# Tuning a nanobody against a Mycoplasmatota phosphatase

The surface this nanobody covers is a patchwork of helix and loop, with aromatic, acidic and basic side chains close together. It belongs to a serine/threonine-protein phosphatase from Mycoplasmatota. Every structure and outcome here is a computer prediction, untested by experiment.

Target: MPLQIRFSSNIGSVRNENQDYAGYYQKQNLILGVVCDGMGGHNNGSIASKTAVETLIEHFKTTDIETYKSTDKKLIQNWFNEGIYKIDKKMKELVLEDENNADMGTTLITFLYFIEEEETYVFNIGDSRAYLYNGFLHQISQDQNVMNYFINEENMNPETAGKIIGWDRLTSSLGPNKTKNIDTFVIHKDSKIKKLILTTDGLHTFVPKPIFEYILQQKNTSLAEKIELLLQKAIELKSNDNLTCLIMEVE

Starting nanobody: QVQLVESGGGLVQAGGSLRLSCAASGFTGPIIYLRWYRQAPGKEREWVAAILAAQGDTYYADSVKGRFTISRDNAKNTVYLQMNSLKPEDTAVYYCNVKANIGGSTTEDYWGQGTQVTVSA

Folding the sequences together gives this model.
Amino acid sequence: MPLQIRFSSNIGSVRNENQDYAGYYQKQNLILGVVCDGMGGHNNGSIASKTAVETLIEHFKTTDIETYKSTDKKLIQNWFNEGIYKIDKKMKELVLEDENNADMGTTLITFLYFIEEEETYVFNIGDSRAYLYNGFLHQISQDQNVMNYFINEENMNPETAGKIIGWDRLTSSLGPNKTKNIDTFVIHKDSKIKKLILTTDGLHTFVPKPIFEYILQQKNTSLAEKIELLLQKAIELKSNDNLTCLIMEVE
Amino acid sequence: QVQLVESGGGLVQAGGSLRLSCAASGFTGPIIYLRWYRQAPGKEREWVAAILAAQGDTYYADSVKGRFTISRDNAKNTVYLQMNSLKPEDTAVYYCNVKANIGGSTTEDYWGQGTQVTVSA
Repeated sequence: MPLQIRFSSNIGSVRNENQDYAGYYQKQNLILGVVCDGMGGHNNGSIASKTAVETLIEHFKTTDIETYKSTDKKLIQNWFNEGIYKIDKKMKELVLEDENNADMGTTLITFLYFIEEEETYVFNIGDSRAYLYNGFLHQISQDQNVMNYFINEENMNPETAGKIIGWDRLTSSLGPNKTKNIDTFVIHKDSKIKKLILTTDGLHTFVPKPIFEYILQQKNTSLAEKIELLLQKAIELKSNDNLTCLIMEVE
Repeated sequence: QVQLVESGGGLVQAGGSLRLSCAASGFTGPIIYLRWYRQAPGKEREWVAAILAAQGDTYYADSVKGRFTISRDNAKNTVYLQMNSLKPEDTAVYYCNVKANIGGSTTEDYWGQGTQVTVSA
């Protein structure tokens, strides 16, 4: 089965700048996909998201991660933590060059796919999302926002938590002056992944699951066309943000 | 070793004020949440206030909004709860809580031993 990876990013109909950034790289038995949703004024979000993606990809290229067993969760976690440290260091260098960069921040959603083992690591900072598709769409990551804080940590009723002013504000993000918490998820081959999907909230907040699934299952539509249909559907459904989708298709 | 030590509790008349302090030490990983909880006799522990670390935003239970203020002094590594306009129903043991990352996706809650607040009519 030939693997395909495609992504597309769209400024959307409201914003003056696209602060999303995406990338991927294959190295032997491993595929890394990454999507970042940048935030901050004066294009600082674009600087943050681009820095995060490019630095993590460079970390993947230049380290010996391909020598790790997919079952050695501690080594893989430490590898990712080192990548995040490199991103943080690079962002602090950018602040030294221009203090206006100090408010930069970004989400980060990543998969690391072991091709032969069919095992996946997902790393999340923020409210961008990872899904798997195996005939149905399953969200892998959990949004790190105020609403989910109150649901998970304080056992608040989801309807009540969703009404909190600021419910969608992040509780975790990547940046020189941001506090981060890394969520890690491991997906085993029994999940029978057909597609791995990374999105920013400009897409996934607006496209309902049934429509998302309908577009993904179309047999006579290329992967690139599926991604564009998803972005356009979110715009039709009044998305007011930058929109990004990256899909790795196994089958 | 992680330690959280609360102080500042005591007996106060209704309408009065108290300031609780929580001295924090020994953390090896990043702090994610800074919180106050309370437990009245015969009741379950309830959340009172939080600082959610990403932007430093503060949140309060409805029963204390406008009367209580949570704050942090990074230089002293101390969390505070300023309690104004106290009511008899605020009588409880107040607990400081810190949730911190201890590696990867693993987090841990740390609790103080509590400080008694008693509000007399």

Numbering runs sequentially along each chain, not by an antibody scheme. Each step mutates the nanobody and compares it with the baseline, the best design so far.

## CDR3 and CDR2 contacts

Problem: T107 in CDR3 grazes the target's N181. Does T107I do anything to predicted binding?

Solution: Yes, it weakens it. I107 packs against N181, and the nanobody's D109 no longer sits near the target's like-charged E153. Both look helpful, so the contacts don't explain the loss.

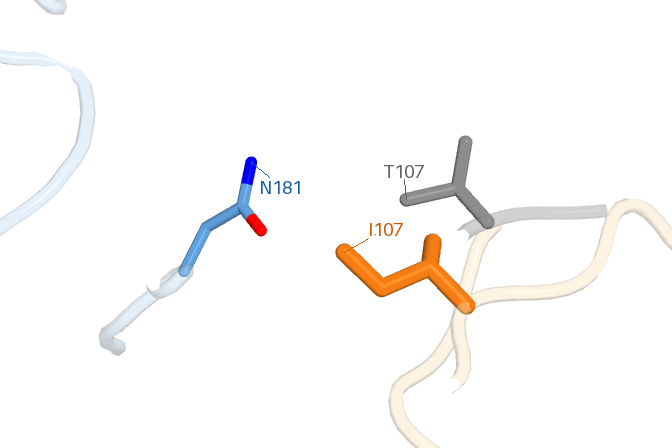
T107I beside N181, with the old side chain gray, the new one orange and target residues blue. The close-ups each come from a single predicted structure, whose polar contacts are dashed; only those that persist from model to model count as bonds in the text.

Problem: Q55 in CDR2 brushes the target's R169 and K178, and S105 in CDR3 its Q77, I182 and T184. Is Q55W with S105G likely to gain or lose affinity?

Solution: Likely to lose it. W55 rests on the target's L170, while G105 skims N81 and I182. Either mutation could be responsible.

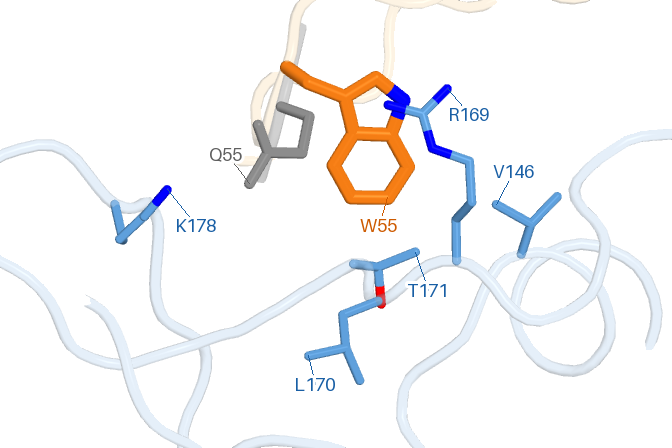
Q55W with target residues V146, R169, L170, T171 and K178.

Problem: In CDR2, D57 forms a salt bridge with the target's R169, and Y59 lies against its V146, F150 and I164. Is D57N with Y59F beneficial, detrimental or neutral?

Solution: Detrimental, the prediction says. F59 keeps the same partners, but uncharged N57 hardly reaches R169. The lost salt bridge is the likelier cause, though neither mutation is tried alone.

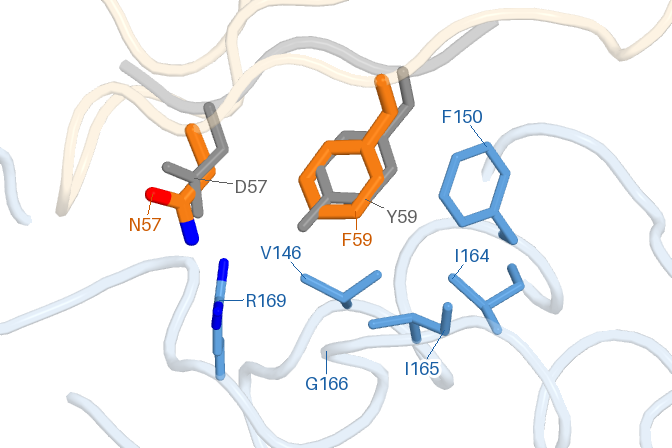
D57N and Y59F with target residues including V146, F150, I164 and R169.

## CDR1 beside N181

Problem: I32 packs against the target's N181. Does I32D change predicted binding?

Solution: Yes, it weakens it sharply, and D32 has no reliable modelled placement. A short, charged side chain probably pays to shed water here without replacing isoleucine's packing.

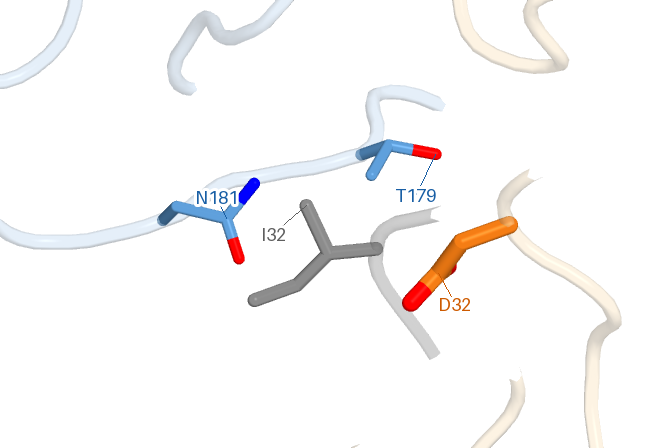
I32D with target residues T179 and N181.

Problem: Starting again from I32 against N181, is I32M likely to gain or lose affinity?

Solution: Likely to gain it, and M32 joins the baseline. It also packs on N181. Methionine stays nonpolar, and its flexible, unbranched chain may fit better.

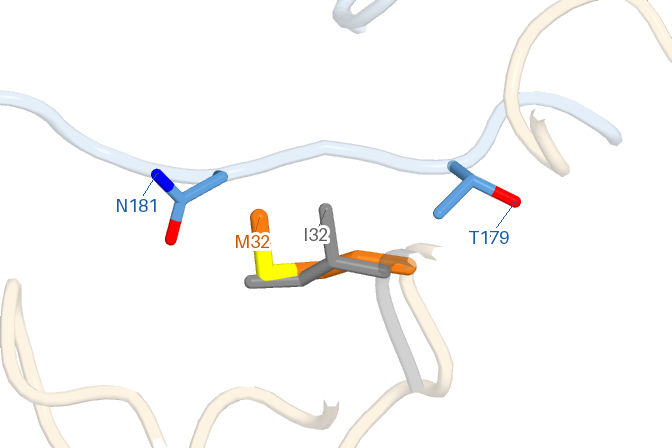
I32M with target residues T179 and N181.

## Around Y149, E153 and N181

Problem: K99 in CDR3 lies against the target's E153 and forms a salt bridge with it. Which label suits K99N: beneficial, detrimental or neutral?

Solution: Strongly detrimental in the prediction. N99 makes no lasting contact with the target, presumably lacking both the reach and the charge to engage E153.

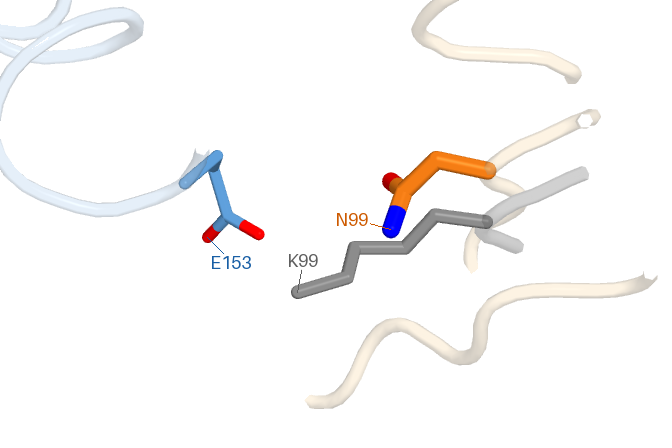
K99N with the target's E153.

Problem: N101 in CDR3 hydrogen-bonds to the target's N181. Does N101Q affect predicted binding?

Solution: Yes, it weakens it. Q101 only grazes N181. The extra methylene may push the amide out of register, losing the bond without offering packing in return.

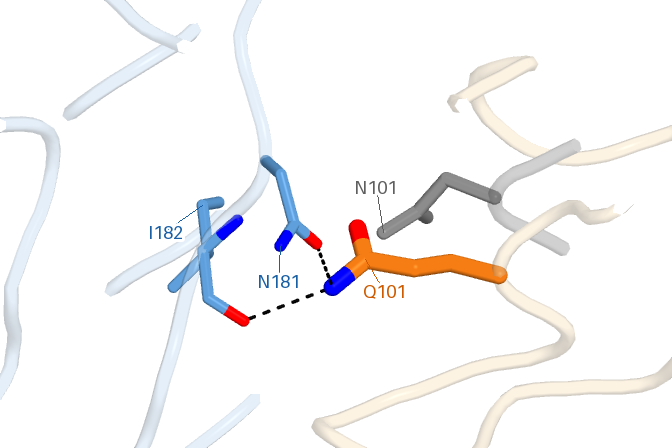
N101Q with target residues N181 and I182.

Problem: In CDR2, L52 rests on the target's Y149 and A54 on its T171. Is L52K with A54S likely to gain or lose affinity?

Solution: Likely to lose a great deal. The variant's pose is too uncertain to read contacts from. Both mutations make nonpolar contact points polar, a plausible cost, but their effects can't be separated here.

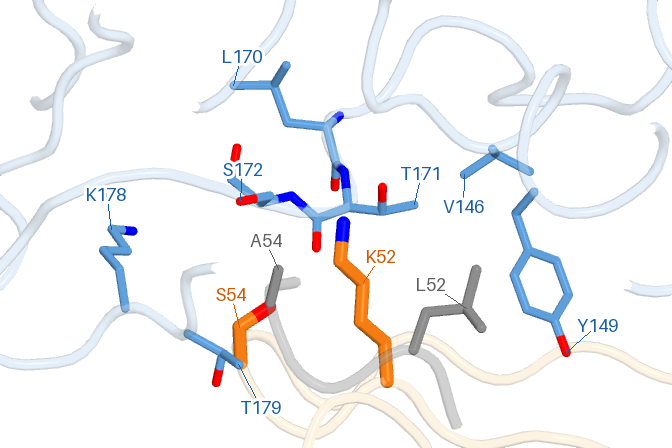
L52K and A54S, laid onto the earlier design's pose, with target residues including Y149 and T171.

Problem: R35 in CDR1 hydrogen-bonds to the target's Y149 and forms salt bridges with E153 and E154. Is R35Y beneficial, detrimental or neutral?

Solution: Predicted to be severely detrimental, with no trustworthy pose. A neutral, rigid ring probably cannot replace a charge that serves the neighboring glutamates.

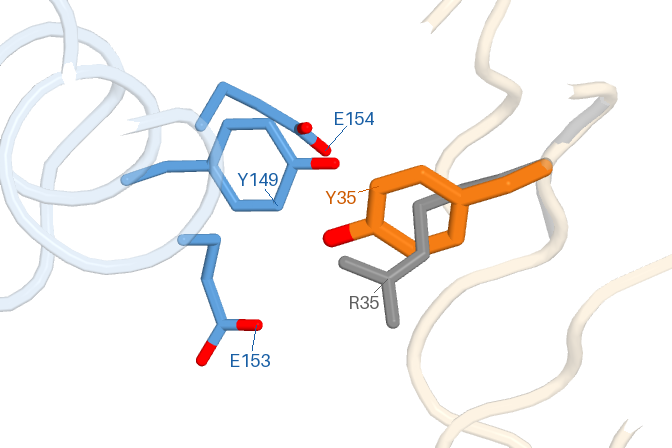
R35Y, laid onto the earlier design's pose, with target residues Y149, E153 and E154.

Problem: K99 both packs and pairs with the target's E153. Does K99R do anything to predicted binding?

Solution: Yes, it weakens it. R99 keeps the salt bridge but not the packing. The nanobody's Y33 also loses its packing on E153, and N101 its hydrogen bond to N181. Together with K99N, this suggests the site needs both charge and lysine's slim shape.

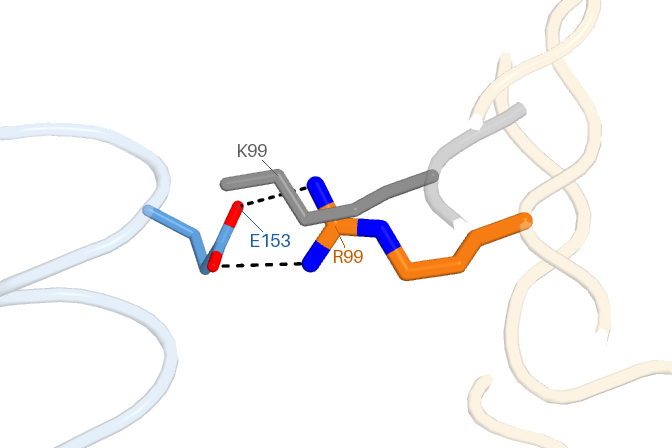
K99R with the target's E153.

## The CDR3 tip

Problem: S105 lightly touches the target's Q77, I182 and T184. Is S105G alone likely to gain or lose affinity?

Solution: Likely to lose it. G105 skims Q77, N81 and I182, and the nanobody's N101 loses its hydrogen bond to N181. Glycine may loosen the loop, which could also account for the earlier loss alongside Q55W.

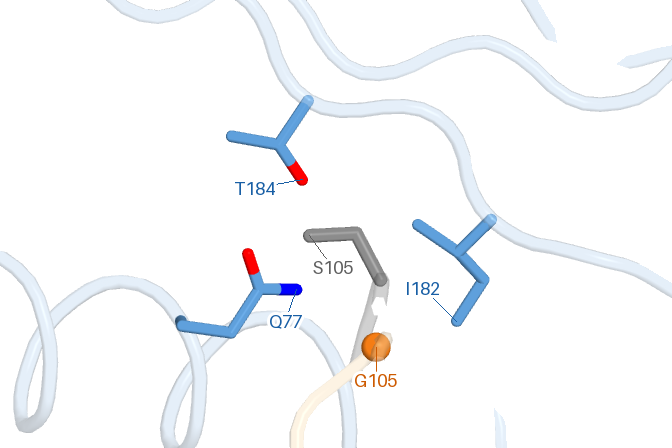
S105G with target residues Q77, I182 and T184.

Problem: G104 makes only glancing contact with the target's Q77, N81, N181 and I182. Which label suits G104Y: beneficial, detrimental or neutral?

Solution: Beneficial in the prediction, so Y104 enters the baseline. It nestles against the target's N81, I84, Y85, K180 and I182, hydrogen-bonds to D88, and makes a backbone-to-backbone hydrogen bond with I182. The nanobody's N101 gains a hydrogen bond to the K180 backbone, and S105 one to N81. The ring probably fills space that glycine leaves empty and steadies the loop.

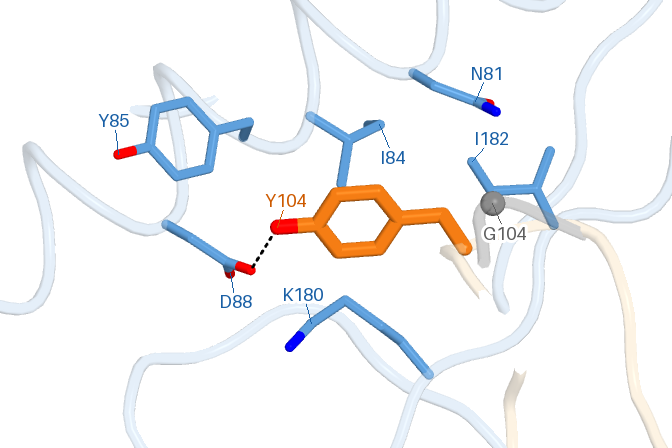
G104Y, with the old binder laid onto the new pose, among target residues N81, I84, Y85, D88, K180 and I182.

## CDR2 and the N181 contact

Problem: L52 packs against the target's Y149. Does L52Q change predicted binding?

Solution: Yes, it weakens it greatly, leaving no dependable pose. The aromatic ring seems to need a nonpolar partner, so L52K alone might explain the earlier loss with A54S.

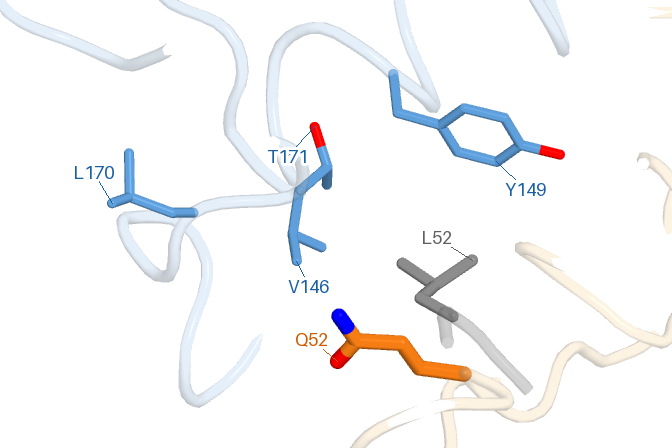
L52Q with target residues V146, Y149, L170 and T171.

Problem: Q55 now packs on the target's R169, while N101 hydrogen-bonds to its N181 and the K180 backbone. Is Q55R with N101L likely to gain or lose affinity?

Solution: Likely to gain it, and both are kept. R55 packs on R169 despite their like charges, and L101 trades hydrogen bonds for packing on N181. K99 regains its packing on the target's E153, while M32 loses contact with T179 and Y104 its bond to D88. Better packing may outweigh these costs, but neither mutation can be credited alone.

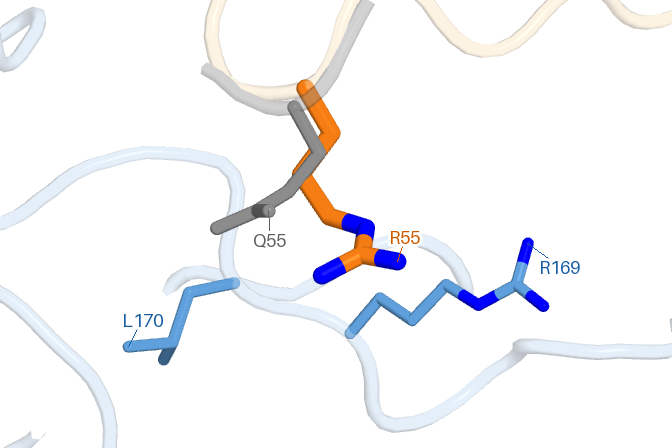
Q55R with target residues R169 and L170.

## What this target wants

The best design carries I32M, Q55R, N101L and G104Y. It is predicted to bind far better than the start, with a confidently modelled interface.

Final nanobody: QVQLVESGGGLVQAGGSLRLSCAASGFTGPIMYLRWYRQAPGKEREWVAAILAARGDTYYADSVKGRFTISRDNAKNTVYLQMNSLKPEDTAVYYCNVKALIGYSTTEDYWGQGTQVTVSA

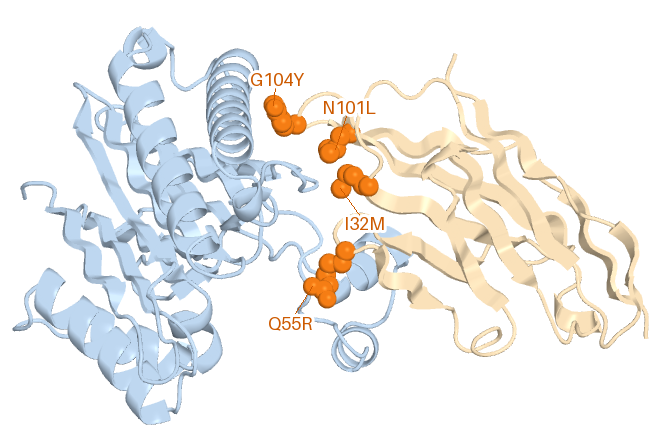
The final complex, with the target pale blue, the nanobody pale orange and side chains that differ from the start as orange spheres.

The predictions favor positive charge facing the target's E153 and E154: arginine at nanobody position 35 and lysine specifically at 99. They favor leucine at 52 against the target's Y149, methionine at 32 against N181, and tyrosine at 104 against the patch around I84, Y85 and I182. D57 opposite the target's R169 looks worth keeping, while R55 and L101 are supported only as a pair.

The nanobody's Y33, Y37, W47 and Y59 supply aromatic packing along the target's helix from V146 to E154, though none is tested alone.

The predictions disfavor polar or charged replacements at 32 and 52, removing the charge at 35 or 99, glutamine at 101, glycine at 105 and isoleucine at 107.